A glycine with no side chain to offer sits in a loop of this target, a YgdI/YgdR family lipoprotein from Periweissella. Its backbone is open to hydrogen bonding, and the site around it mixes aspartates and an asparagine with greasy isoleucines and leucines.

The target sequence: MLKKLLLIPLAATSGLLLAGCGSSTLDGSYKGHLNLIGTRSTETLEFNGHHVTALQNGAKTGETGTYVLNGKQVKLNIDNAHMTFNVTNHGNDLVVTDADGIKALAHGTPYLKIAGQ

The starting minibinder, 76 residues long: SSPEEIEALGRRIVRVFSRQIRRNRRRLRRFIEENPGQLGDPEVRREIRRRIRSIRRILRDLVIALVLLAIKALNQ

Predicted starting complex, target first:
Amino acid sequence: MLKKLLLIPLAATSGLLLAGCGSSTLDGSYKGHLNLIGTRSTETLEFNGHHVTALQNGAKTGETGTYVLNGKQVKLNIDNAHMTFNVTNHGNDLVVTDADGIKALAHGTPYLKIAGQ
Amino acid sequence: SSPEEIEALGRRIVRVFSRQIRRNRRRLRRFIEENPGQLGDPEVRREIRRRIRSIRRILRDLVIALVLLAIKALNQ
Repeated sequence: MLKKLLLIPLAATSGLLLAGCGSSTLDGSYKGHLNLIGTRSTETLEFNGHHVTALQNGAKTGETGTYVLNGKQVKLNIDNAHMTFNVTNHGNDLVVTDADGIKALAHGTPYLKIAGQ
Repeated sequence: SSPEEIEALGRRIVRVFSRQIRRNRRRLRRFIEENPGQLGDPEVRREIRRRIRSIRRILRDLVIALVLLAIKALNQ
């Protein structure tokens, strides 16, 4: 009983310190409707911990990538393709600011957080 | 789409992709300059190959964008 109580406070303290000093993360899924020179598609970005996965029309389009959230800017890297977003609307919108390749033409396109988790 | 919209989109395509190609060539050059005499290092070679693949992907996307523009122009 006494040893368990001592371990619990120590573990909680260590966990709190790590959580307070860790990188910021996004959670959930954001859906964008892309129109790239008349070609329309829907892309969903699923954020889980420090990882992001892209799905197009419900199917995974690449490997799970990584991202960095710094203030109101998100920079992601999926399969060596980079995208940058501004976080707006109280965290519910990711607005494209730059991207590698053809998706750079999607500047200003919002990816909207999917309701209901 | 009007002819004016097609022309503006073409100029934007050229501008966007030219910027990306120049940026990535400059980043590759800087990486090589910052790692002098290290072309035998497997990690340096892998990074150079990664950056070359990124440039090739940008060029592929430019061709795709120009083809899509041509299709849009034909369909008005």

No affinity experiment backs what follows: the structures and binding outcomes are all predictions.

The binder meets the target with two helices. On the first, Gln20 hydrogen-bonds to the backbone of target Ala99 and of that glycine, Gly101, while Phe17 rests against target Gly101 and Ile102. On the second, Asp61 and Ala65 also meet Ile102, and Arg50 lies against target Asn80. Each design changes the baseline, meaning the best binder so far.

With Q20L in place, the binder is predicted to bind far worse. Leucine still lies against the target loop but cannot hydrogen-bond to Ala99 and Gly101, which probably leaves their backbone covered without a polar partner.

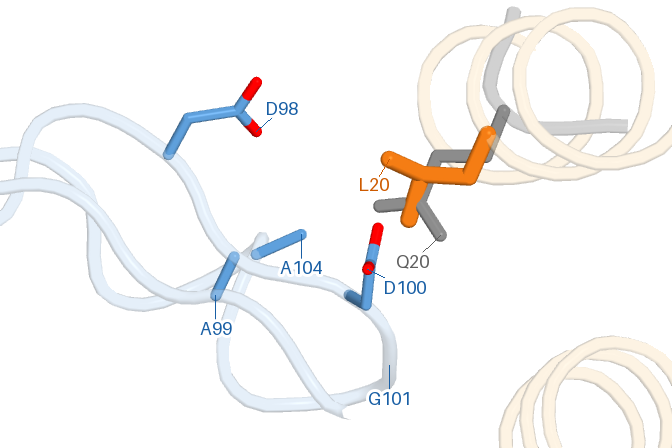
Q20L beside target Asp98 to Gly101, with the old side chain gray, the new one orange and target residues blue. The close-ups each come from a single predicted structure, whose polar contacts are dashed; the text goes by what most predictions agree on, which may be fewer bonds.

In predicted binding, R23L, I58F and L69A together are a large step backward. No reliable bound structure emerges. Removing binder Arg23's salt bridge to target Asp98 could hurt, as could added bulk near target Gly101, but the effects cannot be separated.

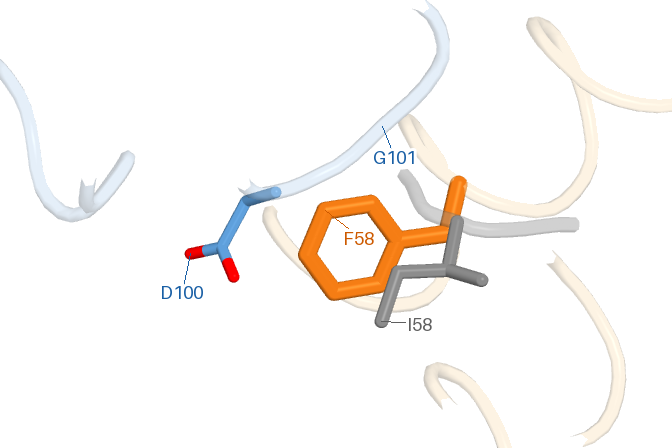
I58F beside target Asp100 and Gly101.

Should the binder carry N24H, its affinity is expected to rise. Asn24, on the first helix, has no stable partner, whereas histidine hydrogen-bonds to target Asp100. Its slightly longer reach seems to add a bond without disturbing others. This becomes the baseline.

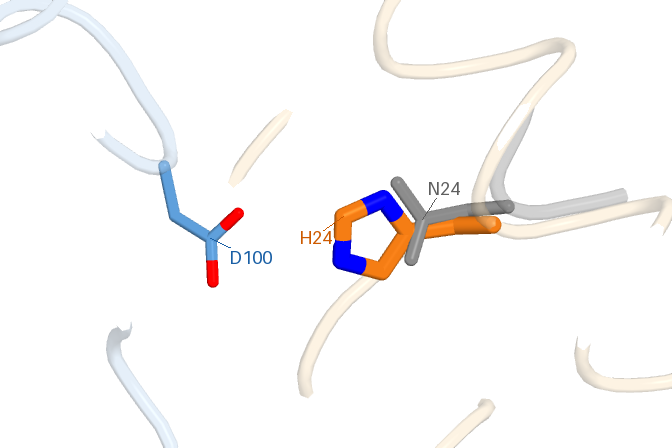
N24H beside target Asp100.

Next come V16L, Q20M and A65Y, and modelled binding drops sharply. The complex cannot be placed with confidence. Methionine lacks the amide that bonds to the target backbone, and tyrosine may crowd target Ile102 where alanine fits.

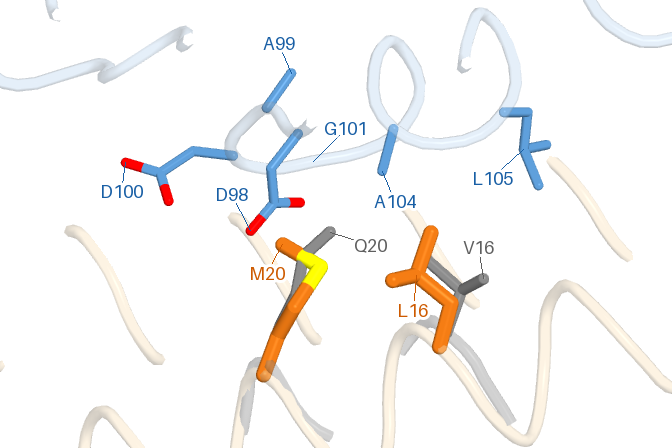
Q20M and V16L, laid onto the earlier pose, near target Asp98 to Gly101, Ala104 and Leu105.

When L9M, P36R and R50S are applied, predicted binding strengthens. Ser50 hydrogen-bonds to target Asp79 and Asn80, where arginine engaged only Asn80. Binder Arg27 and Glu47 now bond to Asn80 too, and binder Arg53 forms a salt bridge with Asp79, although some earlier hydrogen bonds go. Binder Met9 gives up leucine's contact with target Ile37, and Arg36, in the binder's loop, finds no lasting partner. The smaller serine may let its neighbors close in, though it is not tested alone. All three changes enter the baseline.

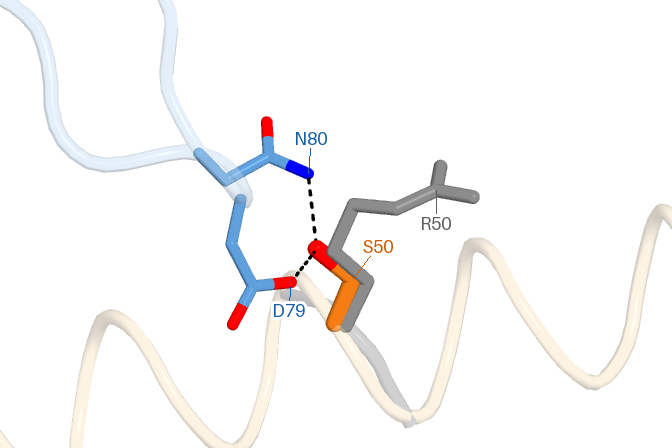
R50S near target Asp79 and Asn80, with the old binder laid onto the new pose.

With F17Y, the binder is expected to bind far worse. Tyrosine gains a hydrogen bond to the backbone of target Ile102, but both the ring and binder Ala65 stop packing against that residue. The new bond apparently cannot repay the lost nonpolar fit.

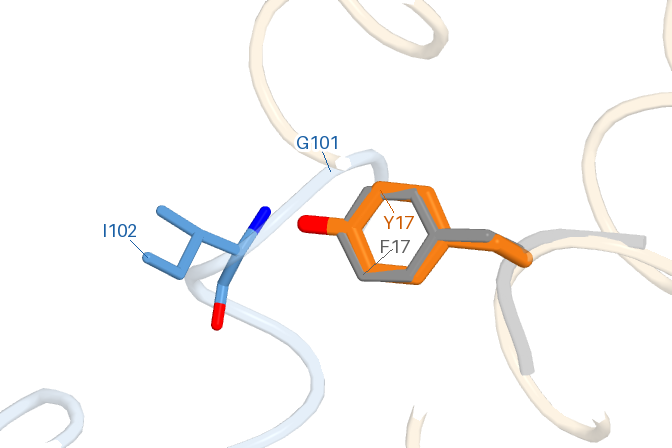
F17Y beside target Gly101 and Ile102.

In computed binding, R12F, Q20M and S50P are a major setback. Phe12 leans on target Leu105 as arginine did, but Met20 loses the backbone bonds and Pro50 only grazes target Asn80. Binder Arg27 and Glu47 release Asn80 as well, so the damage probably spans both polar patches.

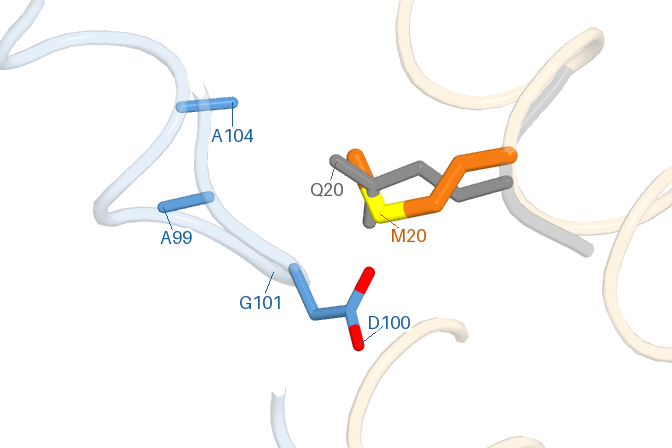
Q20M beside target Ala99, Asp100, Gly101 and Ala104.

If the binder carries R51H, R57Y and L68M, its predicted affinity falls steeply. Binder Arg57 holds target Asp79 through a salt bridge and a backbone hydrogen bond, while tyrosine settles against target Ala81 and Asp100 instead. Neighboring bonds to Asp79 and Asn80 disappear, and His51 loses a faint touch on Asn80. Met68 keeps target Ile37 and adds Ile102, evidently too little to compensate.

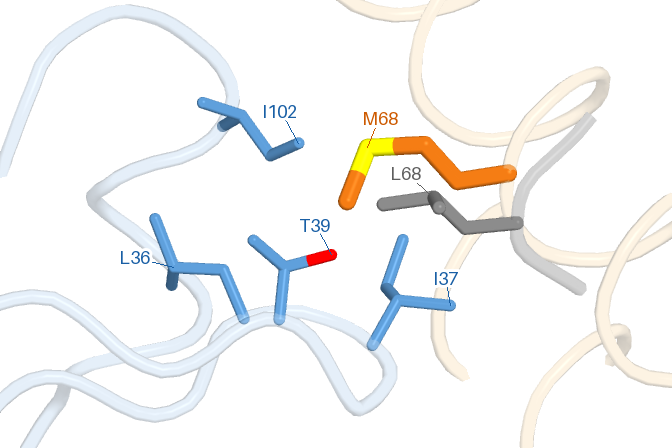
L68M among target Leu36, Ile37, Thr39 and Ile102.

Try Q20S, H24Y and R57K, and modelled binding drops. The binder shifts, with Ser20 bonding to target Gly101 but no longer Ala99, and Tyr24 trading the bond to target Asp100 for one to the Asn80 backbone. Lys57 loses hold of target Asp79 despite keeping the positive charge. New contacts with target His82 and Ala104 do not make up the difference.

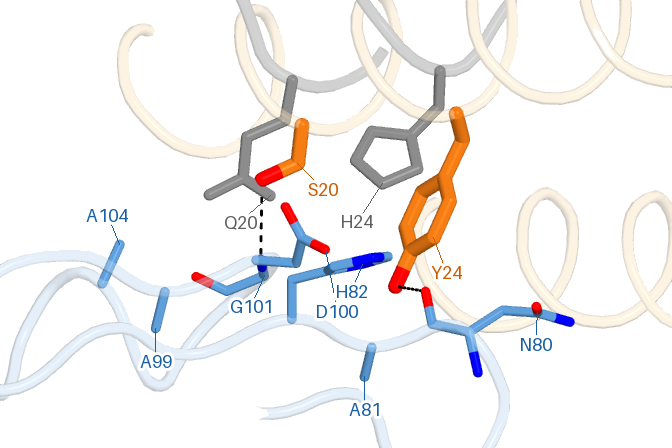
Q20S and H24Y near target Asn80 to His82 and Ala99 to Gly101.

When K72Y is applied, predicted binding stays about the same. Lysine and tyrosine alike only brush target Ile37 from the end of the second helix, so little seems to be at stake. The baseline keeps lysine.

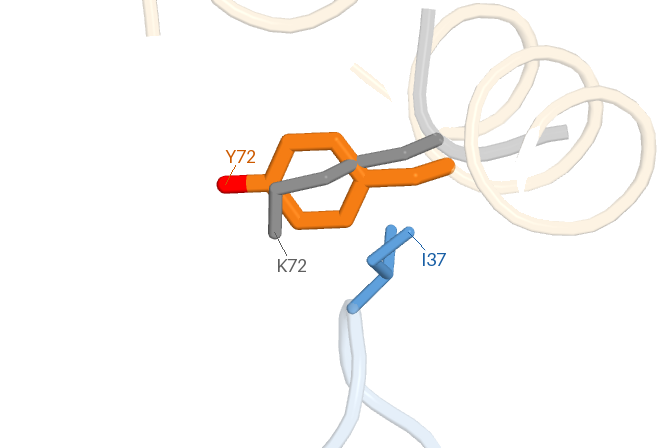
K72Y near target Ile37.

With S50Y in place, the binder is predicted to bind worse. Tyrosine still bonds to target Asn80 but lets go of Asp79, and the pose moves. Binder His24 loses its bond to target Asp100, and binder Arg27 and Glu47 lose theirs to Asn80. The large ring appears to displace the network that serine accommodates.

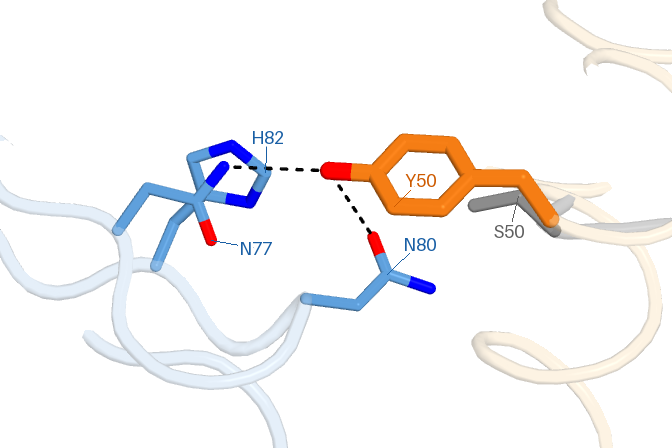
S50Y near target Asn77, Asn80 and His82, with the old binder laid onto the new pose.

For modelled binding, Q20L, S50E and A65E are a long step backward. No dependable pose is found. Q20L is already costly alone, and the glutamates may add trouble by putting negative charge near the target's acidic Asp79 and nonpolar Ile102.

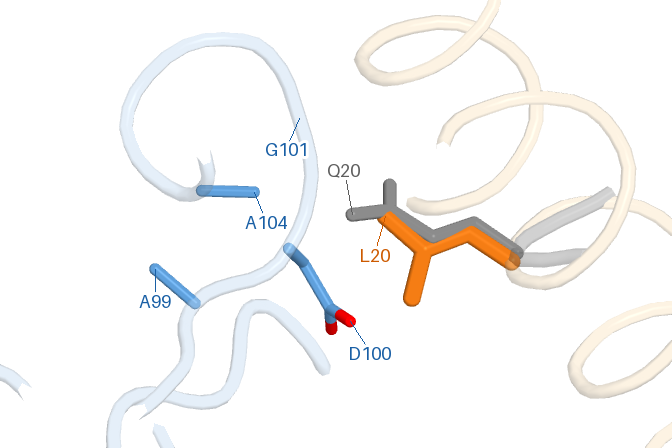
Q20L, laid onto the earlier pose, beside target Ala99 to Gly101 and Ala104.

Should the binder carry R57H, its affinity is expected to fall. The shorter, mostly neutral histidine loses arginine's grip on target Asp79. Binder Ser50 also loses its bond to Asp79, and binder Glu47 its bond to Asn80, suggesting that Arg57 steadies the surrounding patch.

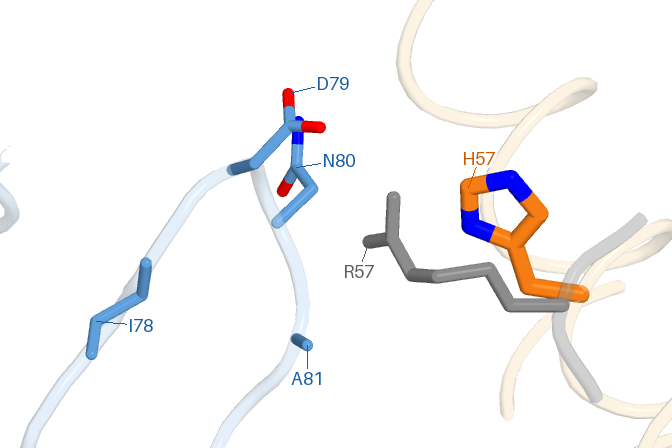
R57H near target Ile78 to Ala81.

V16L is tried alone, and computed binding holds roughly steady. Leucine rests against target Ala104, which valine hardly reaches, but binder Arg12 slips off target Leu105 and binder Ser54 loses a bond to the Asn80 backbone. Gains and losses seem to cancel, and valine stays.

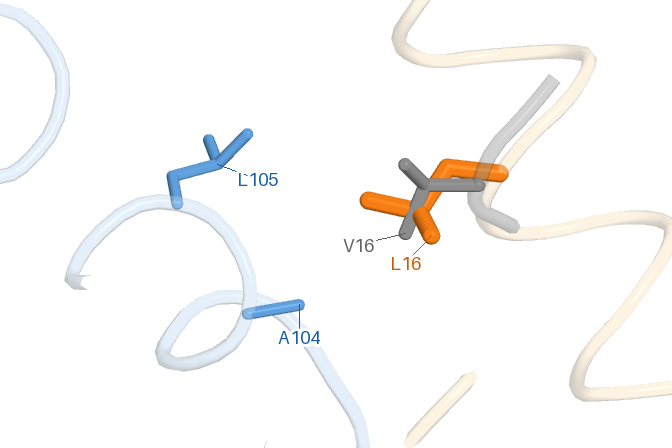
V16L beside target Ala104 and Leu105.

When A65M is applied, binding is predicted to weaken. Methionine reaches target Ile37 and Leu105 as well as alanine's partner, Ile102. However, binder Phe17 comes off Ile102 and binder Arg12 off Leu105, so the longer side chain probably gains its contacts at their expense.

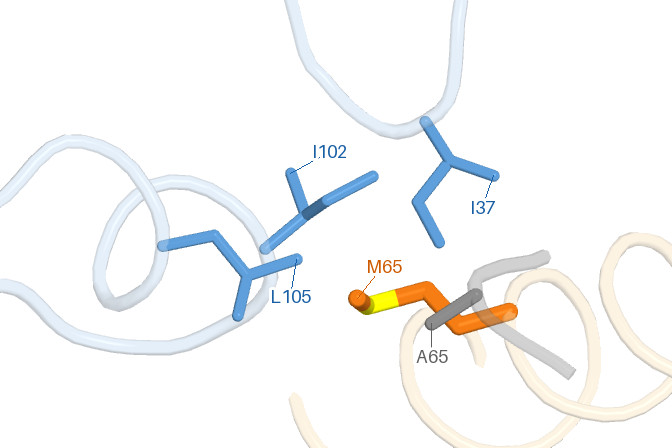
A65M among target Ile37, Ile102 and Leu105.

With R23K, S54H and R57H, the binder is expected to bind far worse. Lys23 preserves the salt bridge that Arg23 now makes with target Asp100, and His54 keeps serine's contacts with target Asn80 while adding Ala81 and Asp100. His57 again abandons target Asp79. That likely explains part of the drop, but the contacts do not show why it exceeds that of R57H alone.

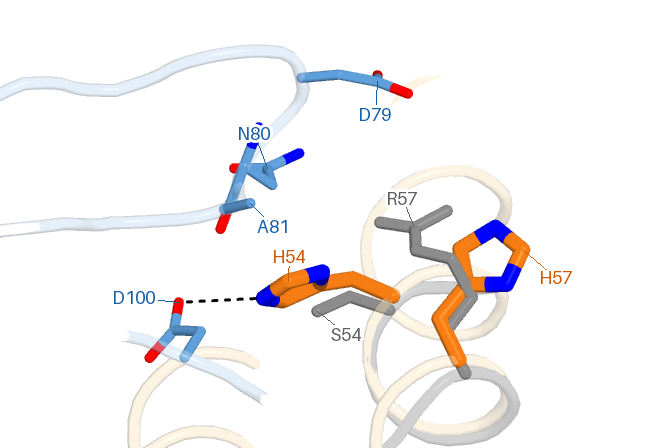
S54H and R57H near target Asp79 to Ala81 and Asp100, with the old binder laid onto the new pose.

In predicted binding, R12L, Q20F and I58K are a heavy loss. There is no trustworthy pose to inspect. Phenylalanine cannot reproduce glutamine's hydrogen bonds, and lysine may bring an unpaired charge close to target Gly101.

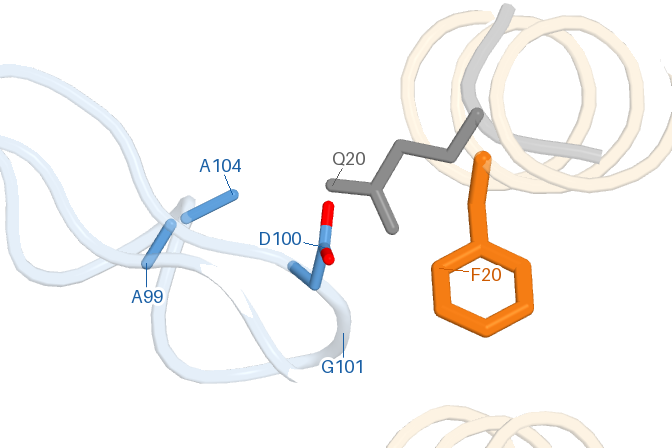
Q20F, laid onto the earlier pose, beside target Ala99 to Gly101 and Ala104.

If the binder carries S50G, I58A and D61E, its computed affinity falls sharply. Glycine has no hydroxyl for target Asp79 and Asn80, and the supporting bonds from binder Arg27, Glu47 and Arg53 vanish. Ala58 loses a slight touch on target Gly101. Glu61 keeps aspartate's bond to the target Ile102 backbone but not its close fit against Gly101 and Ile102. Either region could account for the loss.

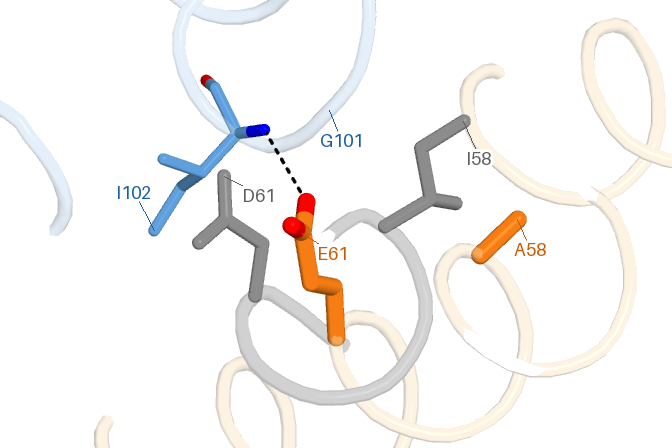
D61E and I58A beside target Gly101 and Ile102.

The best design overall carries L9M, N24H, P36R and R50S. It is predicted to bind far better than the start, with a confidently modelled interface.

Its sequence: SSPEEIEAMGRRIVRVFSRQIRRHRRRLRRFIEENRGQLGDPEVRREIRSRIRSIRRILRDLVIALVLLAIKALNQ

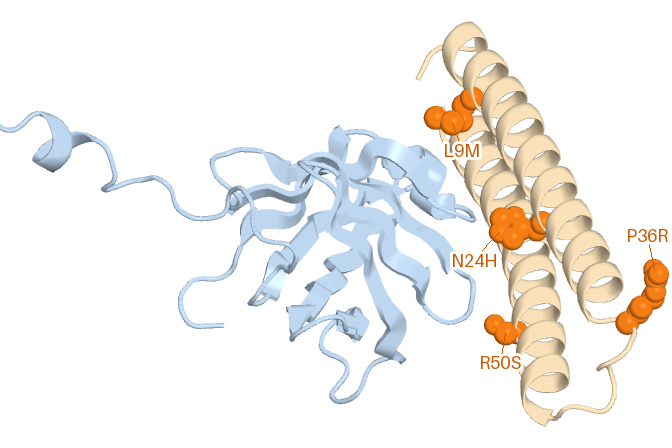
The final complex, with the target pale blue, the binder pale orange and side chains that differ from the start as orange spheres.

The predictions favor a binder that matches three parts of this target. At the loop around target Gly101, they favor glutamine at binder position 20 to bond to the backbone, since every design replacing it fares worse. Binder His24 adds a hydrogen bond to target Asp100, while binder Arg19 and Arg23 pair with target Asp98 and Asp100.

At target Asp79 and Asn80, they favor a polar network built on a small hydroxyl side chain at binder position 50 and arginine at 57, supported by binder Arg27, Glu47, Arg53 and Ser54. Around target Ile102, they favor the binder's nonpolar Phe17, short Asp61 and small Ala65, flanked by binder Leu68 on target Ile37 and binder Arg12 on target Leu105.

The changes to avoid are a hydrophobic side chain at binder position 20, a ring hydroxyl at 17, bulk at 50 or 65, and the loss of Arg57. In these models, an added contact is seldom worth having if it costs the neighboring residues theirs.